# Tuning a minibinder against a bacterial antibiotic biosynthesis monooxygenase

The target monooxygenase: MSSETPHISIKITMKAVSGKEEELSDLLSGAAKLVAATEPATLFWYATRIGTDTFTINDGFKDQSGVDAHFNGQVAAALKAKAGELVVGGWEHGVLPNVEQAAILSSI

The starting 73-residue minibinder: MSSKEILVLAFEEIIRLIEEEGASDGEVVKFIEKAIKENDFTPDETDVLERLIKNAKEDLKATAEFLLKVFKN

Predicted structure:
Amino acid sequence: MSSETPHISIKITMKAVSGKEEELSDLLSGAAKLVAATEPATLFWYATRIGTDTFTINDGFKDQSGVDAHFNGQVAAALKAKAGELVVGGWEHGVLPNVEQAAILSSI
Amino acid sequence: MSSKEILVLAFEEIIRLIEEEGASDGEVVKFIEKAIKENDFTPDETDVLERLIKNAKEDLKATAEFLLKVFKN
Repeated sequence: MSSETPHISIKITMKAVSGKEEELSDLLSGAAKLVAATEPATLFWYATRIGTDTFTINDGFKDQSGVDAHFNGQVAAALKAKAGELVVGGWEHGVLPNVEQAAILSSI
Repeated sequence: MSSKEILVLAFEEIIRLIEEEGASDGEVVKFIEKAIKENDFTPDETDVLERLIKNAKEDLKATAEFLLKVFKN
């Protein structure tokens, strides 16, 4: 049986530090191909930009093990290492509190 | 030289080892292990490098290229 149906989503909303908008944009723009290459348990992943300085990450997983693998992956490590410079509030106050995990009700 | 600058050089060397010397995943892992041992990286920088080791089968060159771009800015 295929295990490729997403059941859990994560959305993260972040505000770029003033003057770091393009650097955060570049990090997020480069991340999708790496997720595709290195995170088979991340079933979809995309980043968005809202206005000048607000960015989101949106992704989906079959189950909690996929979520855990994602947070232990290379994109998460890179974002964590750079969040103090790039994200208002850094990792602890600008990223983690804005992580929203939800059950996916339907998808195409 | 700062730990960030040393990290950037490490990613460049990983890419060079693969592209120019045809280094195996194991040879690249040994380089990374030596770099961690010999340098005073921050905990987050060490975590990035350790995840490269853990995920060595997952296209090390593409990962190093992404990380180089991220950290060189």

The site is mostly helical and spans two stretches of the target, E23 to P40 and N72 to E85. Leucines and small residues, including L27, G30, A31, L34, A77, A78 and A81, lie among polar ones such as T38, Q74 and K82. The binder meets them mainly with helices 3 and 4.

None of these binders has been made or assayed; all structures and outcomes are predictions. Mutations are always in the binder, and each variant is built on and compared with the running best, initially the starting design.

## D47I + L67D

With D47I + L67D, predicted affinity decreases sharply. Originally, D47 in helix 3 only grazes target A77, and L67 in helix 4 grazes target Q74 and A78. The variant cannot be placed reliably. A carboxylate at 67 may be costly to shield from water, but either mutation could be responsible.

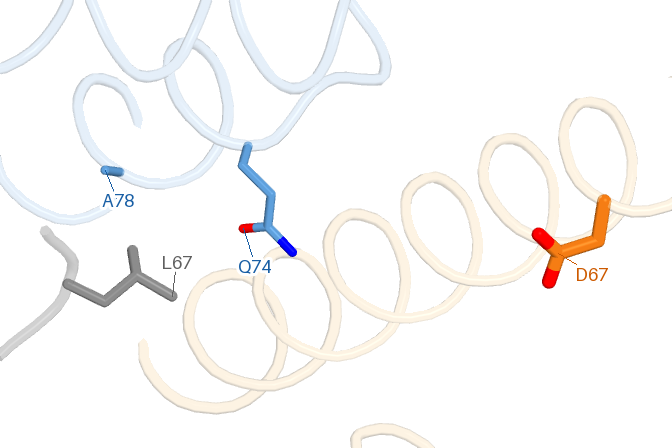
L67D overlaid on the earlier pose, with the old side chain gray, the new one orange, and target Q74 and A78 blue. These views use one predicted model apiece and draw its polar contacts as dashes; the discussion ignores those that don't recur across predictions.

## V48S + E58S

V48S + E58S makes a far poorer predicted binder. V48 rests against target A77 and shares a backbone hydrogen bond with target Q74, while loop residue E58 leans on target T38. No dependable pose emerges with the serines, which plausibly offer too little packing surface at one or both positions.

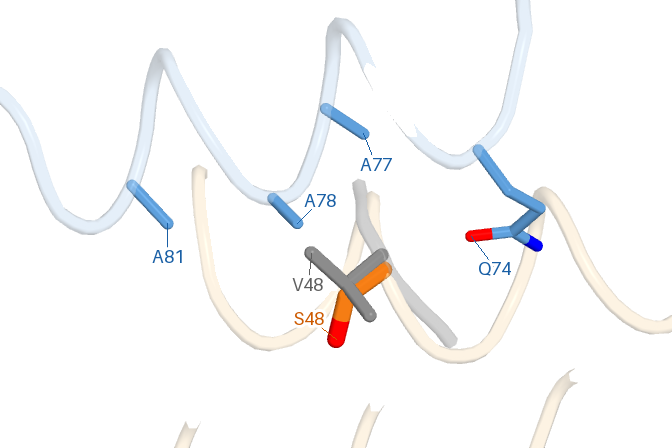
V48S overlaid on the earlier pose, beside target Q74, A77, A78 and A81.

## V48A + R51V

The V48A + R51V variant is much less likely to bind, by the model. R51 in helix 3 hydrogen-bonds to the target backbone at F71, N72 and G73. Valine's side chain cannot do that, and alanine at 48 offers target A77 less surface. With two mutations and an uncertain pose, the cause stays open.

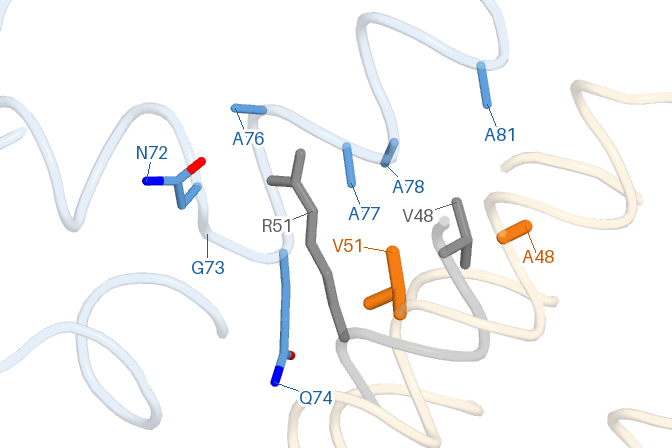
V48A and R51V near target N72, G73, Q74, A77 and A81.

## V70E

V70E is predicted to diminish binding greatly. Valine in helix 4 sits against target L27 and K82, whereas the glutamate variant finds no settled position. The lysine might seem to invite an acid, but the likelier need is a nonpolar partner for the leucine.

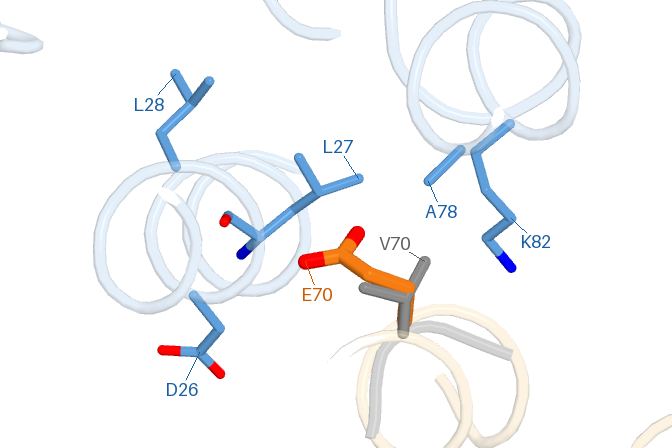
V70E overlaid on the earlier pose, near target D26, L27 and K82.

## R51Y

Predicted affinity decreases steeply with R51Y. Besides its hydrogen bonds, the flexible arginine lies along target N72 and A77. A broad, rigid ring may not fit so near the target backbone, though there is no trustworthy pose to confirm this.

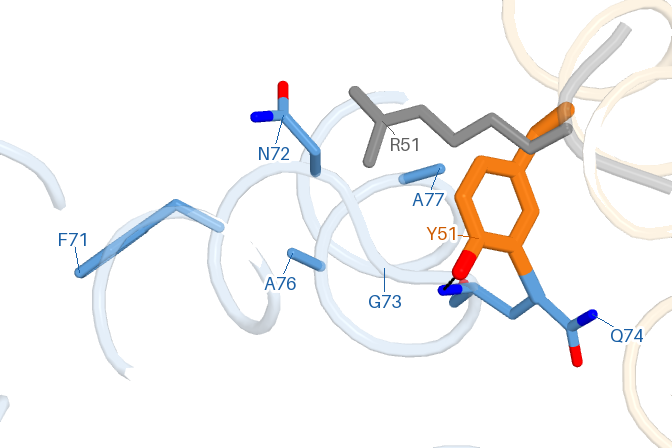
R51Y beside target F71, N72, G73, Q74 and A77.

## F66L

The F66L variant is predicted to bind more weakly. F66 in helix 4 covers target G30, A31, L34, V75 and A78, where the small residues leave room for a flat ring. Leucine remains hydrophobic but probably cannot span that patch, and the binder's placement becomes uncertain.

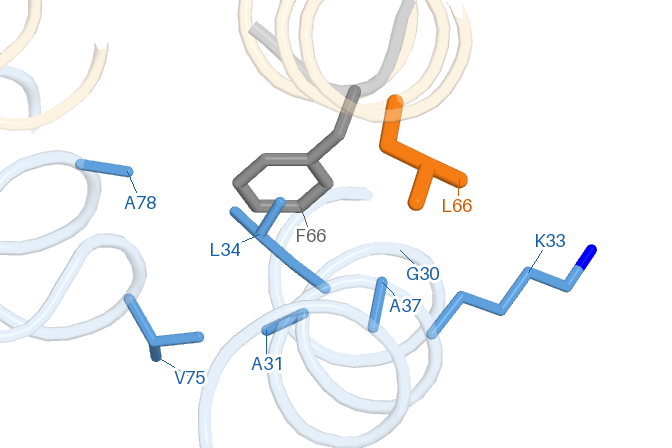
F66L facing target G30, A31, L34, V75 and A78.

## D44R

D44R gives a much poorer predicted binder. The aspartate in helix 3 touches target A81; with arginine, no convincing complex forms. Target K80 is nearby, so a long, positive side chain may be electrostatically unwelcome.

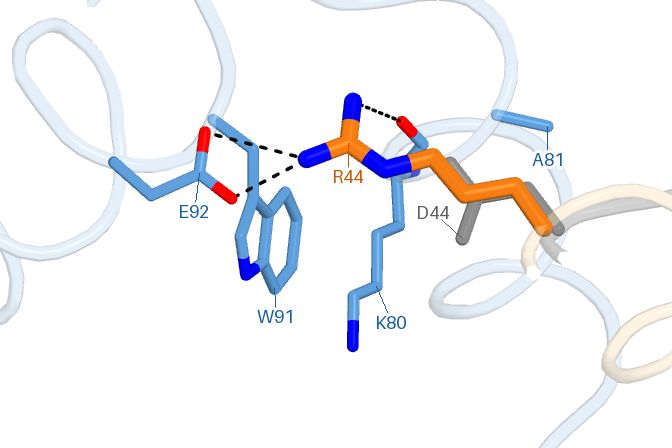
D44R with target K80, A81, W91 and E92.

## V48E + F71R

By the model, V48E + F71R is far less likely to bind. V48 contacts target A77, and binder F71 in helix 4 lies against target A81 and K82. Both become charged, and the docking turns unreliable. Burying either charge could be expensive, but their effects cannot be separated.

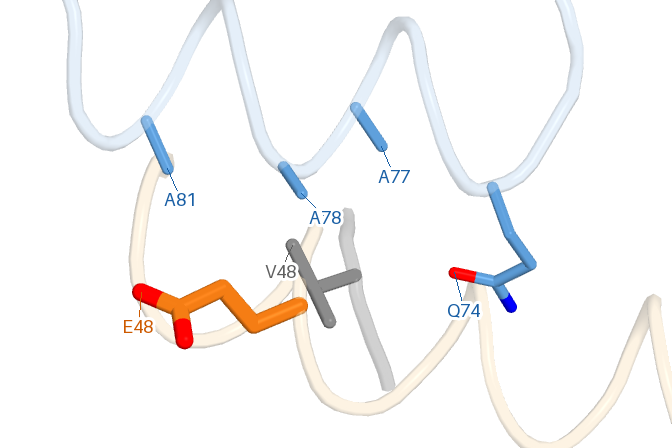
V48E overlaid on the earlier pose, near target Q74, A77, A78 and A81.

## A62L + V70W

Together, A62L + V70W are predicted to diminish binding severely. A62 in helix 4 just brushes target L34, while V70 already meets target L27 and K82. Tryptophan may overfill that occupied space, although the variant neither isolates it nor yields a clear pose.

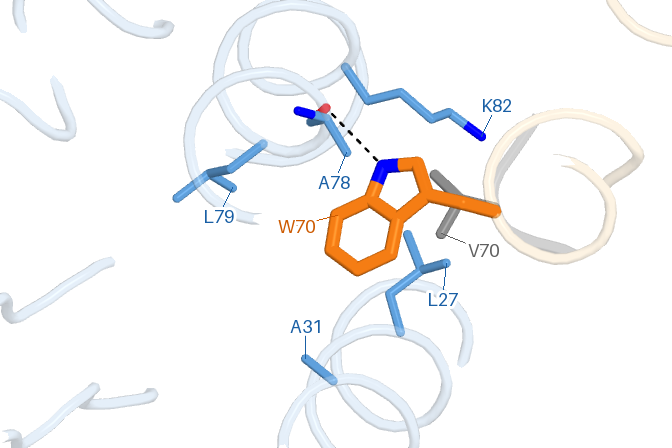
V70W among target L27, A31, A78, L79 and K82.

## V48Y + T63Y

V48Y + T63Y is predicted to bind far more weakly. Two compact, branched residues are replaced: V48 against target A77, and T63 in helix 4 against target L34 and Q74. Either ring might prop the helices off the target, but the new contacts are unresolved.

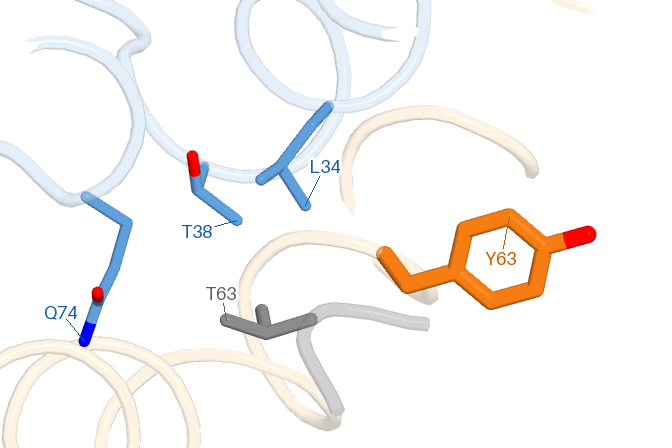
T63Y overlaid on the earlier pose, by target L34, T38 and Q74.

## N73R

N73R leaves predicted affinity essentially unchanged. The binder's last residue keeps its contact with target E23 and adds a salt bridge to target D26. An ion pair at a chain end may earn little because water competes for both charges. The starting design remains the running best.

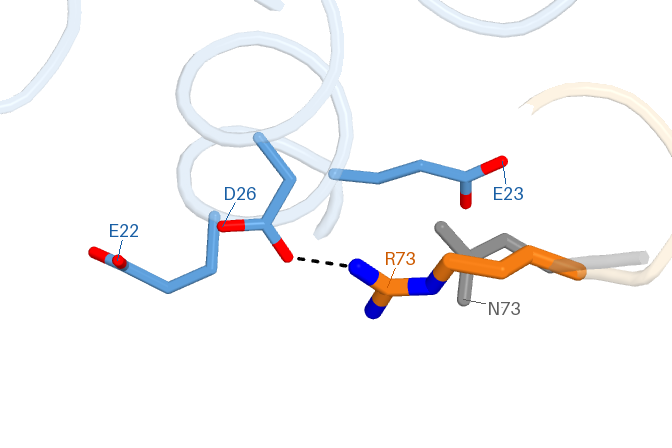
N73R near target E22, E23 and D26.

## K4R

Predicted affinity increases with K4R, which becomes the running best. K4 in helix 1 sits near the like charge of target K82. Arginine still has that neighbour but also forms a salt bridge with target E85, presumably helped by its longer reach and broad guanidinium group.

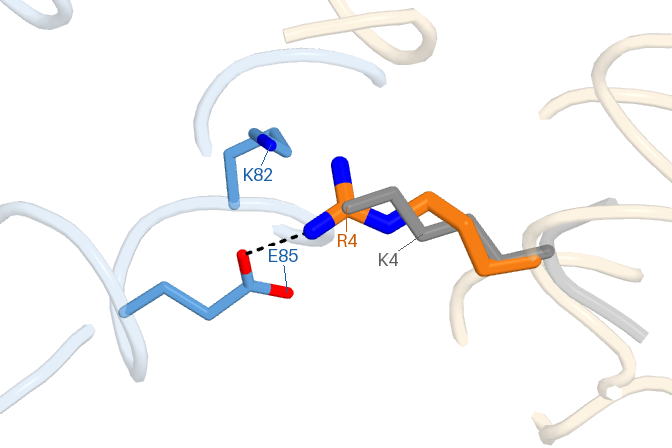
K4R with target K82 and E85.

## A62W

Adding A62W produces a far poorer predicted binder. Alanine scarcely reaches target L34, suggesting spare room, yet the tryptophan variant has no well-defined pose. The indole is probably more than the gap can hold.

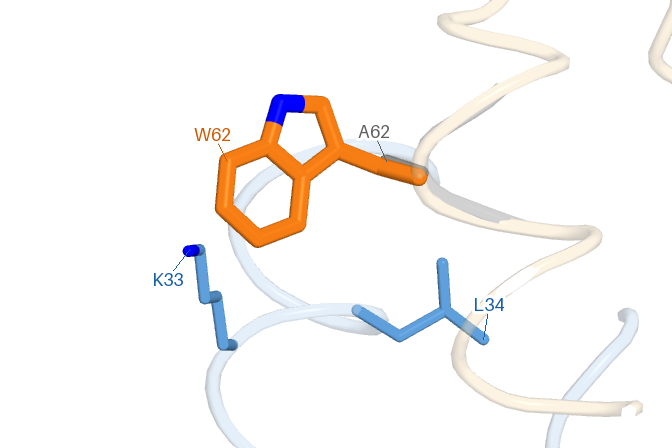
A62W beside target K33 and L34.

## R51V

R51V is predicted to boost binding greatly, and joins K4R in the running best. Arginine's hydrogen bonds give way to valine packing against target G73 and Q74. Binder L52 and F66 also lose packing with target Q74 and A78, respectively, so the contacts alone do not explain the gain.

Perhaps compact valine fits against the glycine without the cost of ordering and desolvating arginine, or the bulk of tyrosine. This casts suspicion on V48A in the earlier pair, although that variant also lacks K4R.

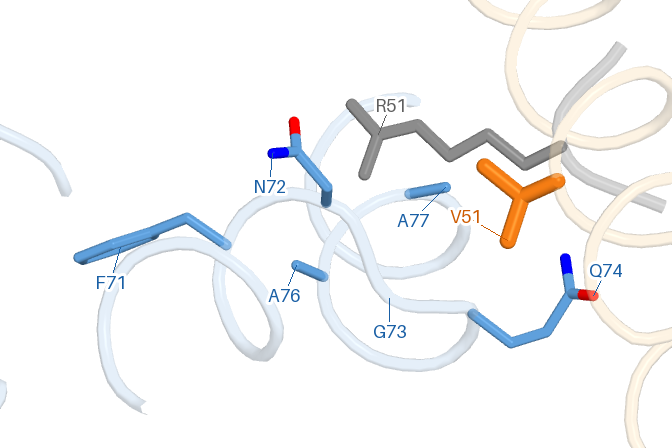
R51V near target N72, G73, Q74 and A77.

## E58K + A62L

The E58K + A62L variant is predicted to bind more tightly, and both mutations are carried forward. K58 keeps the packing against target T38 and adds a hydrogen bond to its backbone, which a lysine amine can donate and a carboxylate cannot. L62 reaches target K33 and L34, where alanine has no steady contact. Either or both may help, and leucine's acceptability here points toward V70W as the trouble in A62L + V70W.

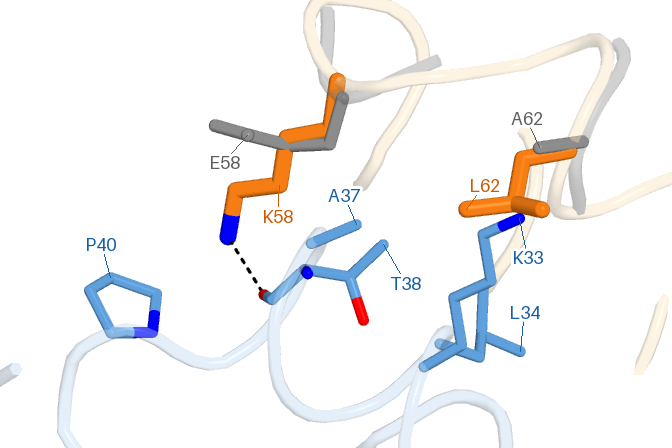
E58K and A62L along target K33, L34, A37, T38 and P40.

## F71L

With F71L, the design is much less likely to bind, by the model. In the running best, binder F71 spreads across target A78, A81 and K82. The leucine variant cannot be docked with confidence, suggesting that the ring's breadth matters beyond simple hydrophobicity.

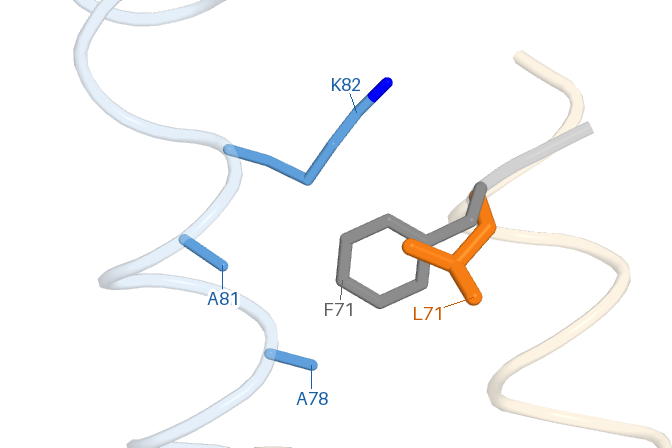
F71L overlaid on the earlier pose, against target A78, A81 and K82.

## D44G + K58I

Predicted affinity decreases with D44G + K58I. By now D44 contacts target K80 and A81 and forms a salt bridge with the lysine; glycine merely skims A81 and may also loosen the helix. I58 still touches target T38 but loses the hydrogen bond, and binder F71 loses contact with target A78. Any of these losses could contribute.

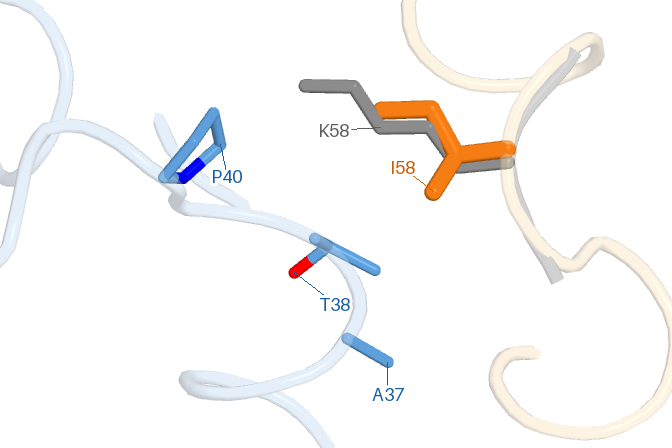
K58I near target A37, T38 and P40.

## V48L + V70A

V48L + V70A is predicted to bind much more weakly. L48 keeps valine's contacts and adds target A78, which binder F66 also regains. A70 retains a backbone hydrogen bond with target K82 but no longer packs against it or target L27. That loss may outweigh the new contacts, though leucine at 48 could also be a poor fit.

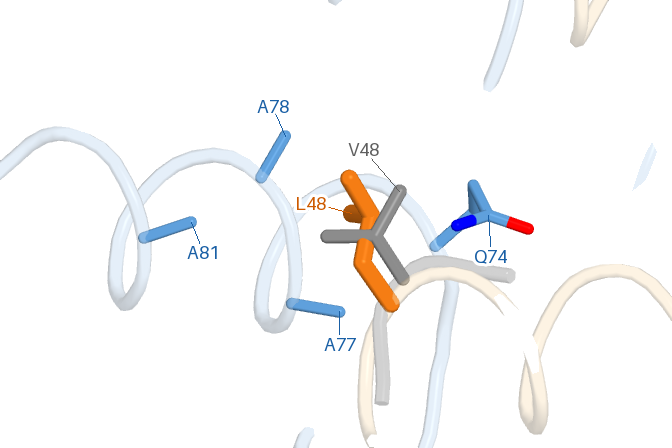
V48L beside target Q74, A77, A78 and A81.

## K4R + R51V + E58K + A62L

The best design overall carries these four mutations. It is a far better predicted binder than the start, with a confidently modelled interface.

Its sequence: MSSREILVLAFEEIIRLIEEEGASDGEVVKFIEKAIKENDFTPDETDVLEVLIKNAKKDLKLTAEFLLKVFKN

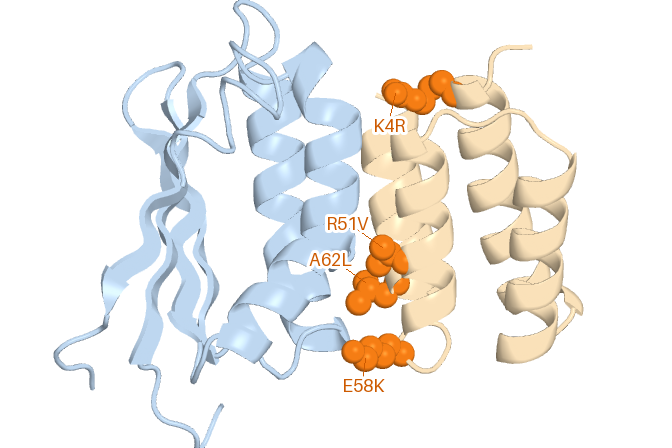
The final complex, with the target pale blue, the binder pale orange, and side chains that differ from the start as orange spheres.

The predictions favor a largely nonpolar binder face with closely matched side-chain sizes. On helix 4, that means phenylalanine at 66 over target G30, A31 and L34, another at 71 over target A78, A81 and K82, and valine at 70 against target L27. On helix 3, compact valines at 48 and 51 suit the surface around target G73, Q74 and A77. Binder L62, T63 and L67 complete the face, though the evidence for these residues, as for V48, comes from paired mutations.

Around that core, the model favors arginine at 4 for target E85 and aspartate at 44 for target K80, with lysine at 58 a plausible partner for the backbone of target T38. It disfavors charges in the nonpolar face, arginine at 44, large rings at 51 or 62 and probably 70, and trimming either phenylalanine to leucine.